# Minibinder design against a bacterial DUF5615 domain-containing protein

Target sequence: MTFLVDYNLDGYALVFLGVLAKNGWLELITVRFVTFREAGLSMDSNDRVVWGYAQANQMMILTANRNMKGEDSLEQVIREENTADGFPVVTIGDLDRLDEFDYRERCVERLIEIILDIENYMGVGRLFIP

Starting binder: SKKEREKEAKKTMKAIFRVMLPIKRTMREARKAIEENGSEEGKRILAGAEAANAILLPIQKGYAAYLVAQGIPSAKDERNQ

A model of the two together, with the target as the first chain:
Amino acid sequence: MTFLVDYNLDGYALVFLGVLAKNGWLELITVRFVTFREAGLSMDSNDRVVWGYAQANQMMILTANRNMKGEDSLEQVIREENTADGFPVVTIGDLDRLDEFDYRERCVERLIEIILDIENYMGVGRLFIP
Amino acid sequence: SKKEREKEAKKTMKAIFRVMLPIKRTMREARKAIEENGSEEGKRILAGAEAANAILLPIQKGYAAYLVAQGIPSAKDERNQ
Repeated sequence: MTFLVDYNLDGYALVFLGVLAKNGWLELITVRFVTFREAGLSMDSNDRVVWGYAQANQMMILTANRNMKGEDSLEQVIREENTADGFPVVTIGDLDRLDEFDYRERCVERLIEIILDIENYMGVGRLFIP
Repeated sequence: SKKEREKEAKKTMKAIFRVMLPIKRTMREARKAIEENGSEEGKRILAGAEAANAILLPIQKGYAAYLVAQGIPSAKDERNQ
């Protein structure tokens, strides 16, 4: 499973990989994190472009963006474009808590649970973790 | 068939995670309780969860090696993250 990492979490991709590796999870599960730079997306790409890229490439978006404003807001894009086959957007509930060991561990555990049971999360639109 | 082996491997992998995730979570929570208030029950729980992890971790690693030997993709096949 591949996550498209929103710009506001770009530095945390390596942190999440470290948590996955430390616990031995990377030995059993394929997890990749793709940054906006690696995807060829500009840091100011609107949410509709980001959503479209993720869906076309069978990726879940990993973000901390909770804002729900405007025509091209992520919530509006999901409302308009999500289908039963849509890959969910996974949102970190509190970005400031990612510096806490327990919070990071819980977030990664939820990512694993979502990946393992992805068929149950297709089409739901947005998930908050932990 | 290869497709059927991959399906069964995914099922077995899920079973491993469903055992190992609770153990890791229990260890983390017990360590937190010990750190916060010196919990004696936390120390006992941690010892049990660490023993279970020590028994099961070789099985987890053996299954990861089995996946590689069967040519089933895993995170160890990923070059970059």

All structures and effects on binding described here come from computation, not experiment.

## Candidate 1: K14D+K24R+L67M

K14D+K24R+L67M is predicted to be deleterious, and the starting binder remains the incumbent. The candidate has no reliable pose, so only the old contacts are known. On binder helix 1, K14 forms salt bridges with target D117 and E119, which aspartate cannot do, and K24 lies against target W25. L67, on helix 2, only grazes target L28. The loss cannot be assigned to one edit.

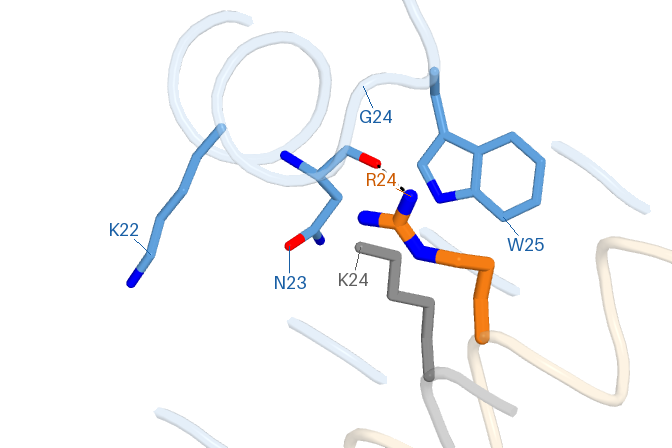
Binder edit K24R near target N23, G24 and W25, with the old side chain gray, the new one orange and target residues blue. Only one of the repeated predictions is pictured each time, with dashes for its possible hydrogen bonds; the text counts only contacts that most of the models share.

## Candidate 2: L21R+K24M+K76F

With L21R+K24M+K76F, predicted affinity increases greatly, and all three edits pass into the new incumbent. On helix 1, L21 packs against target W25, E109 and I112, whereas R21 forms a salt bridge with E113, a plausible match for this acidic helix. M24 gives up the lysine's contact with target W25 and only brushes E109. In the binder's terminal loop, K76 hardly reaches target L26, but F76 rests against E27. Binder K10 and M13 also gain contact with target L116. The edits' separate contributions are unknown.

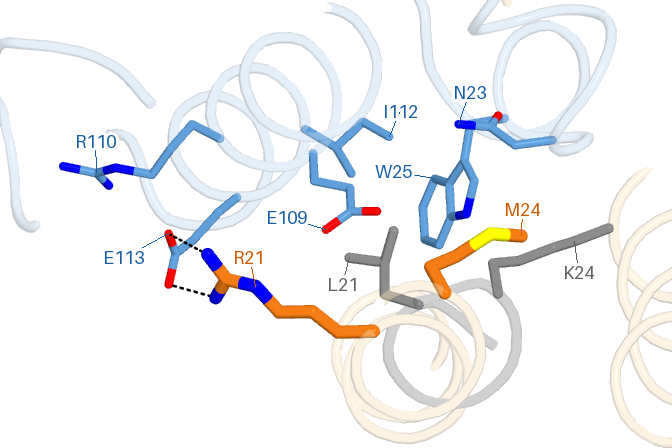
Binder edits L21R and K24M with target W25, E109, I112 and E113.

## Candidate 3: F17T+N80S

Predicted affinity decreases sharply with F17T+N80S, and no dependable pose emerges. The incumbent's F17, on helix 1, contacts target W25, E109, I112, E113 and L116, a surface too broad for threonine to cover. Loop residue N80 only skims target R32, so losing the ring is the likelier cause.

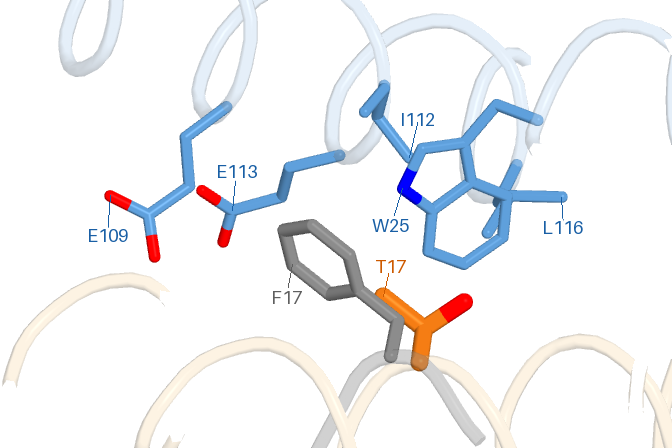
Binder edit F17T with target W25, I112 and L116.

## Candidate 4: R31Q+A75L+F76R

The combination R31Q+A75L+F76R is predicted to be strongly deleterious. On helix 1, Q31 keeps the arginine's contact with target F101 but, being uncharged, loses its salt bridges to D102 and E105. In the loop, L75 drops the alanine's packing on target L26, and the backbone hydrogen bond moves from I29 to T30. R76 bonds to the backbone of target E27 instead of packing against that residue. Both the lost charge pairing and the rearranged loop could contribute.

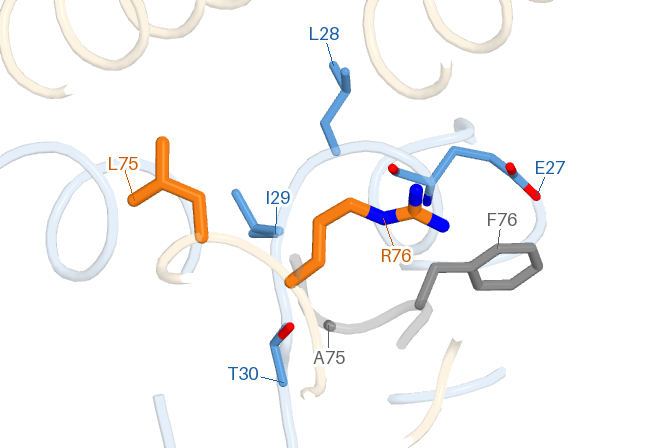
Binder edits A75L and F76R near target E27, I29 and T30, with the old binder laid onto the new pose.

## Candidate 5: K10V+M13F

For K10V+M13F, predicted affinity decreases. Both sites lie early in helix 1. K10 packs against target L116 and pairs with E119, while the short, neutral valine loses the salt bridge and scarcely reaches L116. F13 keeps the methionine's contacts with target W25, L28 and L116 and adds I29, but binder Y63 and A75 part from target L28 and L26, respectively. The lost charge may be responsible, or the rigid ring may displace its neighbors.

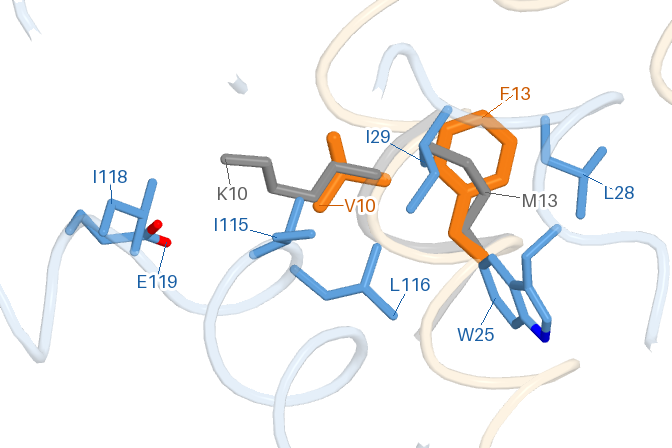
Binder edits M13F and K10V with target W25, L28, L116 and E119.

## Candidate 6: I16V+M24P+R31F

I16V+M24P+R31F causes a large decrease in predicted affinity and leaves the pose uncertain. All three sites are on helix 1. Valine shortens a side chain that touches target W25, and phenylalanine cannot replace the salt bridges from R31 to target D102 and E105. M24 makes little contact, but proline lacks the backbone hydrogen that a helix relies on and may distort the fold.

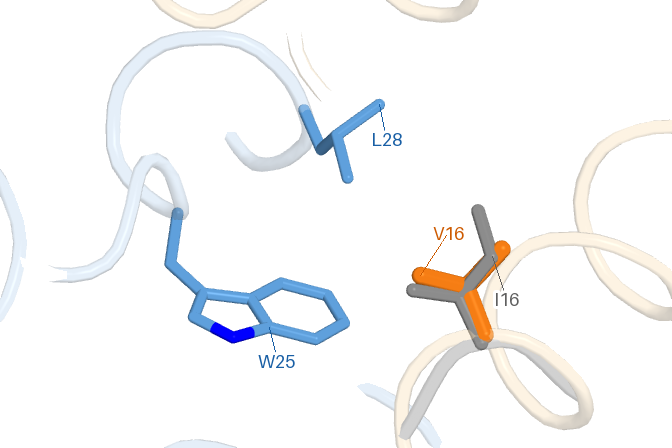
Binder edit I16V beside target W25 and L28.

## Candidate 7: M13N+R28K+F76K

A strongly deleterious effect is predicted for M13N+R28K+F76K, with no trustworthy pose. Asparagine puts a polar group where M13 meets the hydrophobic target residues W25, L28 and L116. Farther along helix 1, R28 pairs with target E105 and E109; lysine keeps the charge but lacks arginine's broad hydrogen-bonding head. F76K removes the ring that lies against target E27. Any of these could matter.

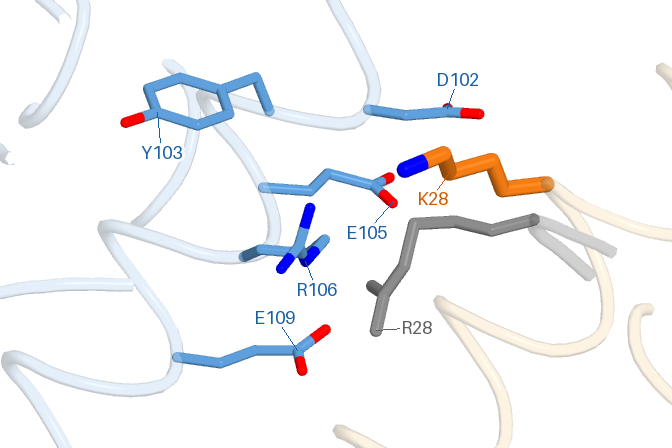
Binder edit R28K near target D102, E105 and E109, with the variant laid onto the earlier design's pose.

## Candidate 8: R28G+F76Y

Predicted affinity decreases greatly with R28G+F76Y. Glycine gives up the salt bridges from R28 to target E105 and E109, keeps only a faint contact with D102, and may loosen helix 1. Binder R25 picks up E109, evidently without making good the loss. Y76 leaves target E27 and only grazes the stretch from L28 to V31, so even an added hydroxyl may be unwelcome in the loop.

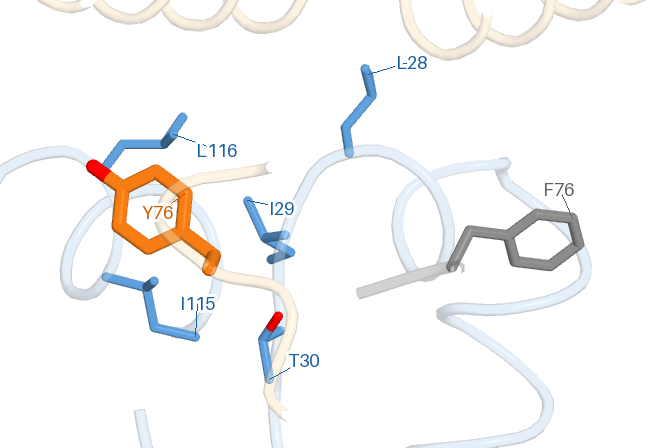
Binder edit F76Y near target L28, I29 and T30, with the old binder laid onto the new pose.

## Candidate 9: Q60M+I72D+S74D

Q60M+I72D+S74D is predicted to be highly deleterious, and the binder cannot be placed reliably. On helix 2, Q60 hydrogen-bonds to the backbone of target N23 and packs against L28; methionine could supply only the packing. In the loop, S74 bonds to the backbone of target E27, whose side chain might repel an aspartate. I72 has no lasting target contact, so contacts say little about its replacement.

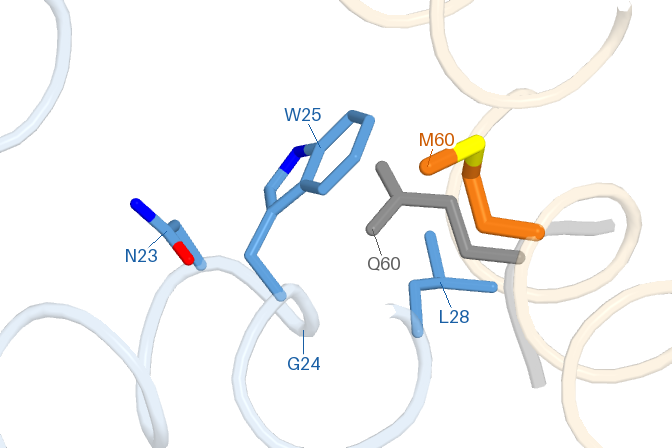
Binder edit Q60M near target N23, G24 and L28, with the variant laid onto the earlier design's pose.

## Candidate 10: F17E+R28H

With F17E+R28H, predicted affinity decreases steeply and the pose is again unresolved. Glutamate would bring a negative charge to the phenylalanine's site, among target W25, I112 and L116 and close to the acidic E109 and E113. Histidine is shorter than R28 and mostly neutral, making it a poor partner for target E105 and E109.

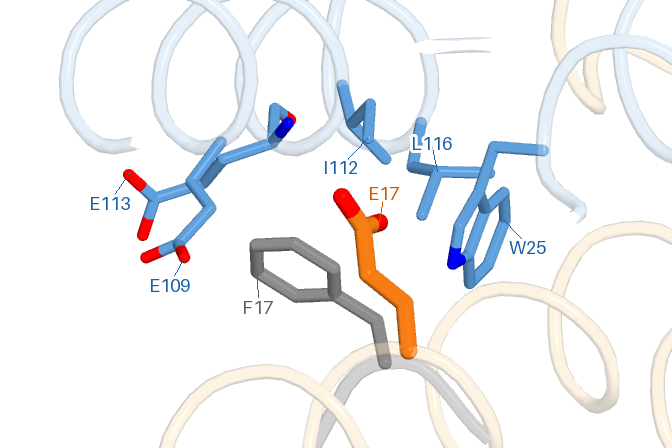
Binder edit F17E near target W25, E109, I112 and E113, with the variant laid onto the earlier design's pose.

## Candidate 11: M20L+F76V

The pair M20L+F76V is predicted to be strongly deleterious. On helix 1, L20 packs against target W25 just as methionine does, although binder M13 loses its contact there. V76 gives up the ring's packing on target E27 and only brushes I29. The smaller loop residue is the more visible change, but its effect is not isolated.

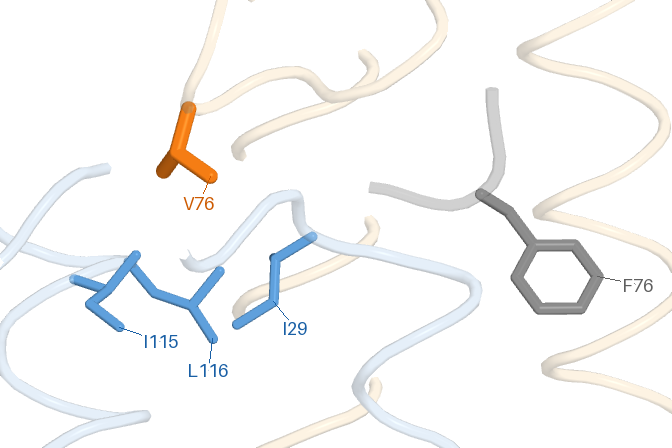
Binder edit F76V near target I29, I115 and L116, with the old binder laid onto the new pose.

## Candidate 12: R31L+K61P+F76L

A large decrease in predicted affinity follows R31L+K61P+F76L, which yields no credible pose. Leucine might preserve the contact of R31 with target F101, but not its pairing with D102 and E105. K61 makes only a marginal contact with target E27, so proline would probably act by disrupting helix 2. F76L again removes the loop's aromatic ring.

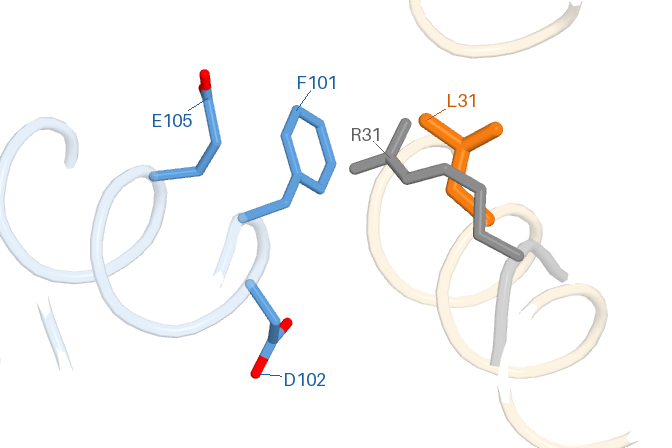
Binder edit R31L with target F101, D102 and E105.

## Candidate 13: I16L+R28M+Q60N

For I16L+R28M+Q60N, predicted affinity decreases greatly. L16 still touches target W25, and N60 keeps the glutamine's contacts with target N23 and L28 while adding G24. M28 still packs against target D102 and R106 but forms no salt bridges to E105 or E109. Although binder R21 and R25 now pair with E109, the result suggests that a long side chain alone is insufficient at position 28.

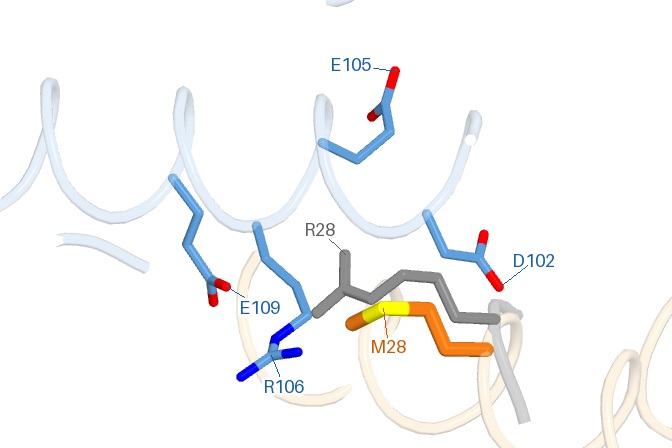
Binder edit R28M with target D102, E105, R106 and E109.

## Candidate 14: M13L+M20Y

M13L+M20Y is predicted to be beneficial, and this candidate becomes the incumbent. L13 retains the methionine's hydrophobic contacts with target W25, L28 and L116. Y20 keeps the packing on target W25 and also reaches N23, packing against it and forming a hydrogen bond, while binder L57 loses contact with N23. Tyrosine's ring and hydroxyl seem suited to this mix of aromatic and polar neighbors, though neither edit is tested alone.

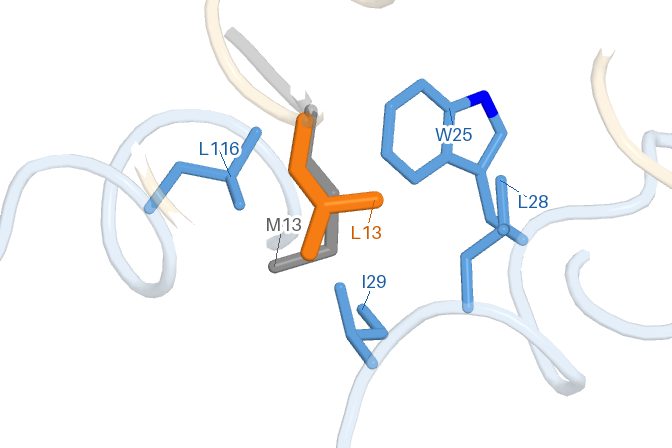
Binder edit M13L with target W25, L28, I29 and L116.

## Candidate 15: L13T+F17N

Predicted affinity decreases sharply with L13T+F17N. Both smaller, polar side chains still touch target W25 and L116, but T13 loses L28, and N17 loses E109, I112 and E113. Together they probably leave the central hydrophobic patch poorly covered.

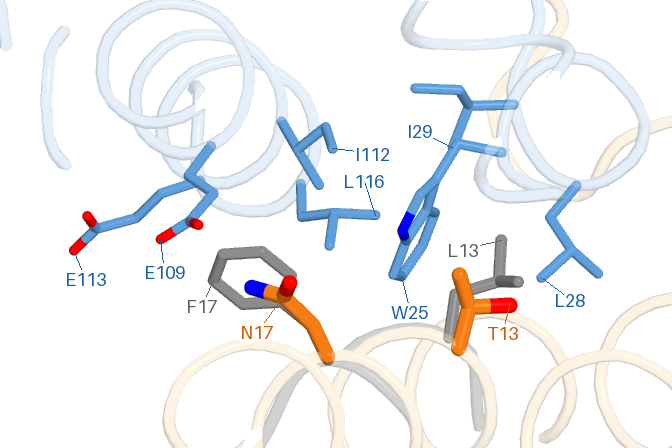
Binder edits F17N and L13T with target W25, L28, I112 and L116.

## Candidate 16: K14E+A75G

K14E+A75G is predicted to be about neutral, so the incumbent stays. E14 loses the lysine's packing on target L116 and its salt bridges to D117 and E119, and places a like charge near D117. G75 trades the alanine's packing on target L26 for backbone hydrogen bonds with E27 and I29, and binder F76 gains contact with target L17. Either the loop's gains offset the charge reversal or the K14 salt bridges matter little, which also cautions against blaming K14D alone in candidate 1.

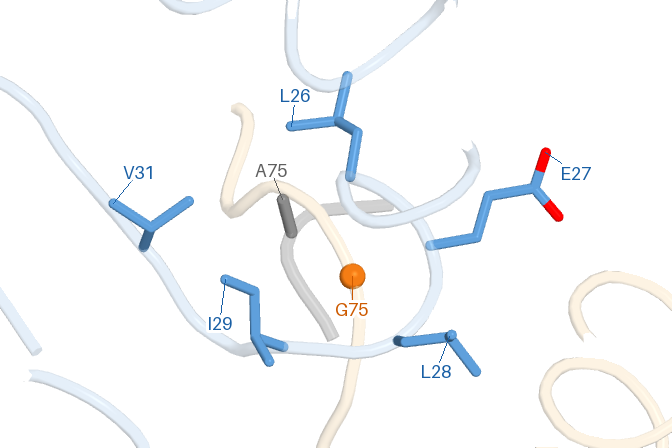
Binder edit A75G with target L26, E27 and I29.

## Final design and what the target wants

The best design is candidate 14, which carries M13L+M20Y+L21R+K24M+K76F. Its modelled interface is well defined, and its predicted affinity is far higher than the starting binder's.

Final binder: SKKEREKEAKKTLKAIFRVYRPIMRTMREARKAIEENGSEEGKRILAGAEAANAILLPIQKGYAAYLVAQGIPSAFDERNQ

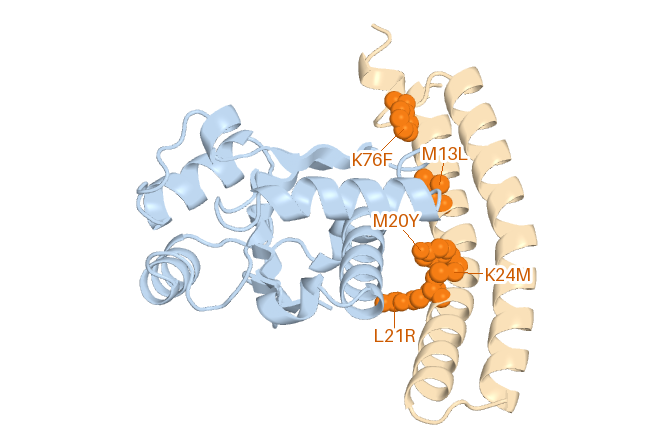
The whole final complex, with the target pale blue, the binder pale orange and side chains that differ from the start as orange spheres.

Because edits always come in groups, preferences at single positions are inferences. The predictions favor a helix 1 that covers target W25, L28, I112 and L116 with hydrophobic side chains: leucine or methionine at binder position 13, isoleucine at 16 and phenylalanine at 17. Tyrosine at 20 extends this patch to target N23.

Beside the patch, they favor positive charge facing the target's acidic surface. Binder R21 pairs with target E113, R28 with E105 and E109, R31 with D102 and E105, and K10 with E119. Every candidate that replaces R28 or R31 has much lower predicted affinity, whereas K14 appears more negotiable. On helix 2, Q60 supplies a hydrogen bond to the backbone of target N23. In the loop, phenylalanine at 76 lies against target E27, and no candidate that replaces it fares as well.

The predictions argue against small or polar residues at binder positions 13 and 17, against giving up R28, R31 or F76, and against proline inside either helix.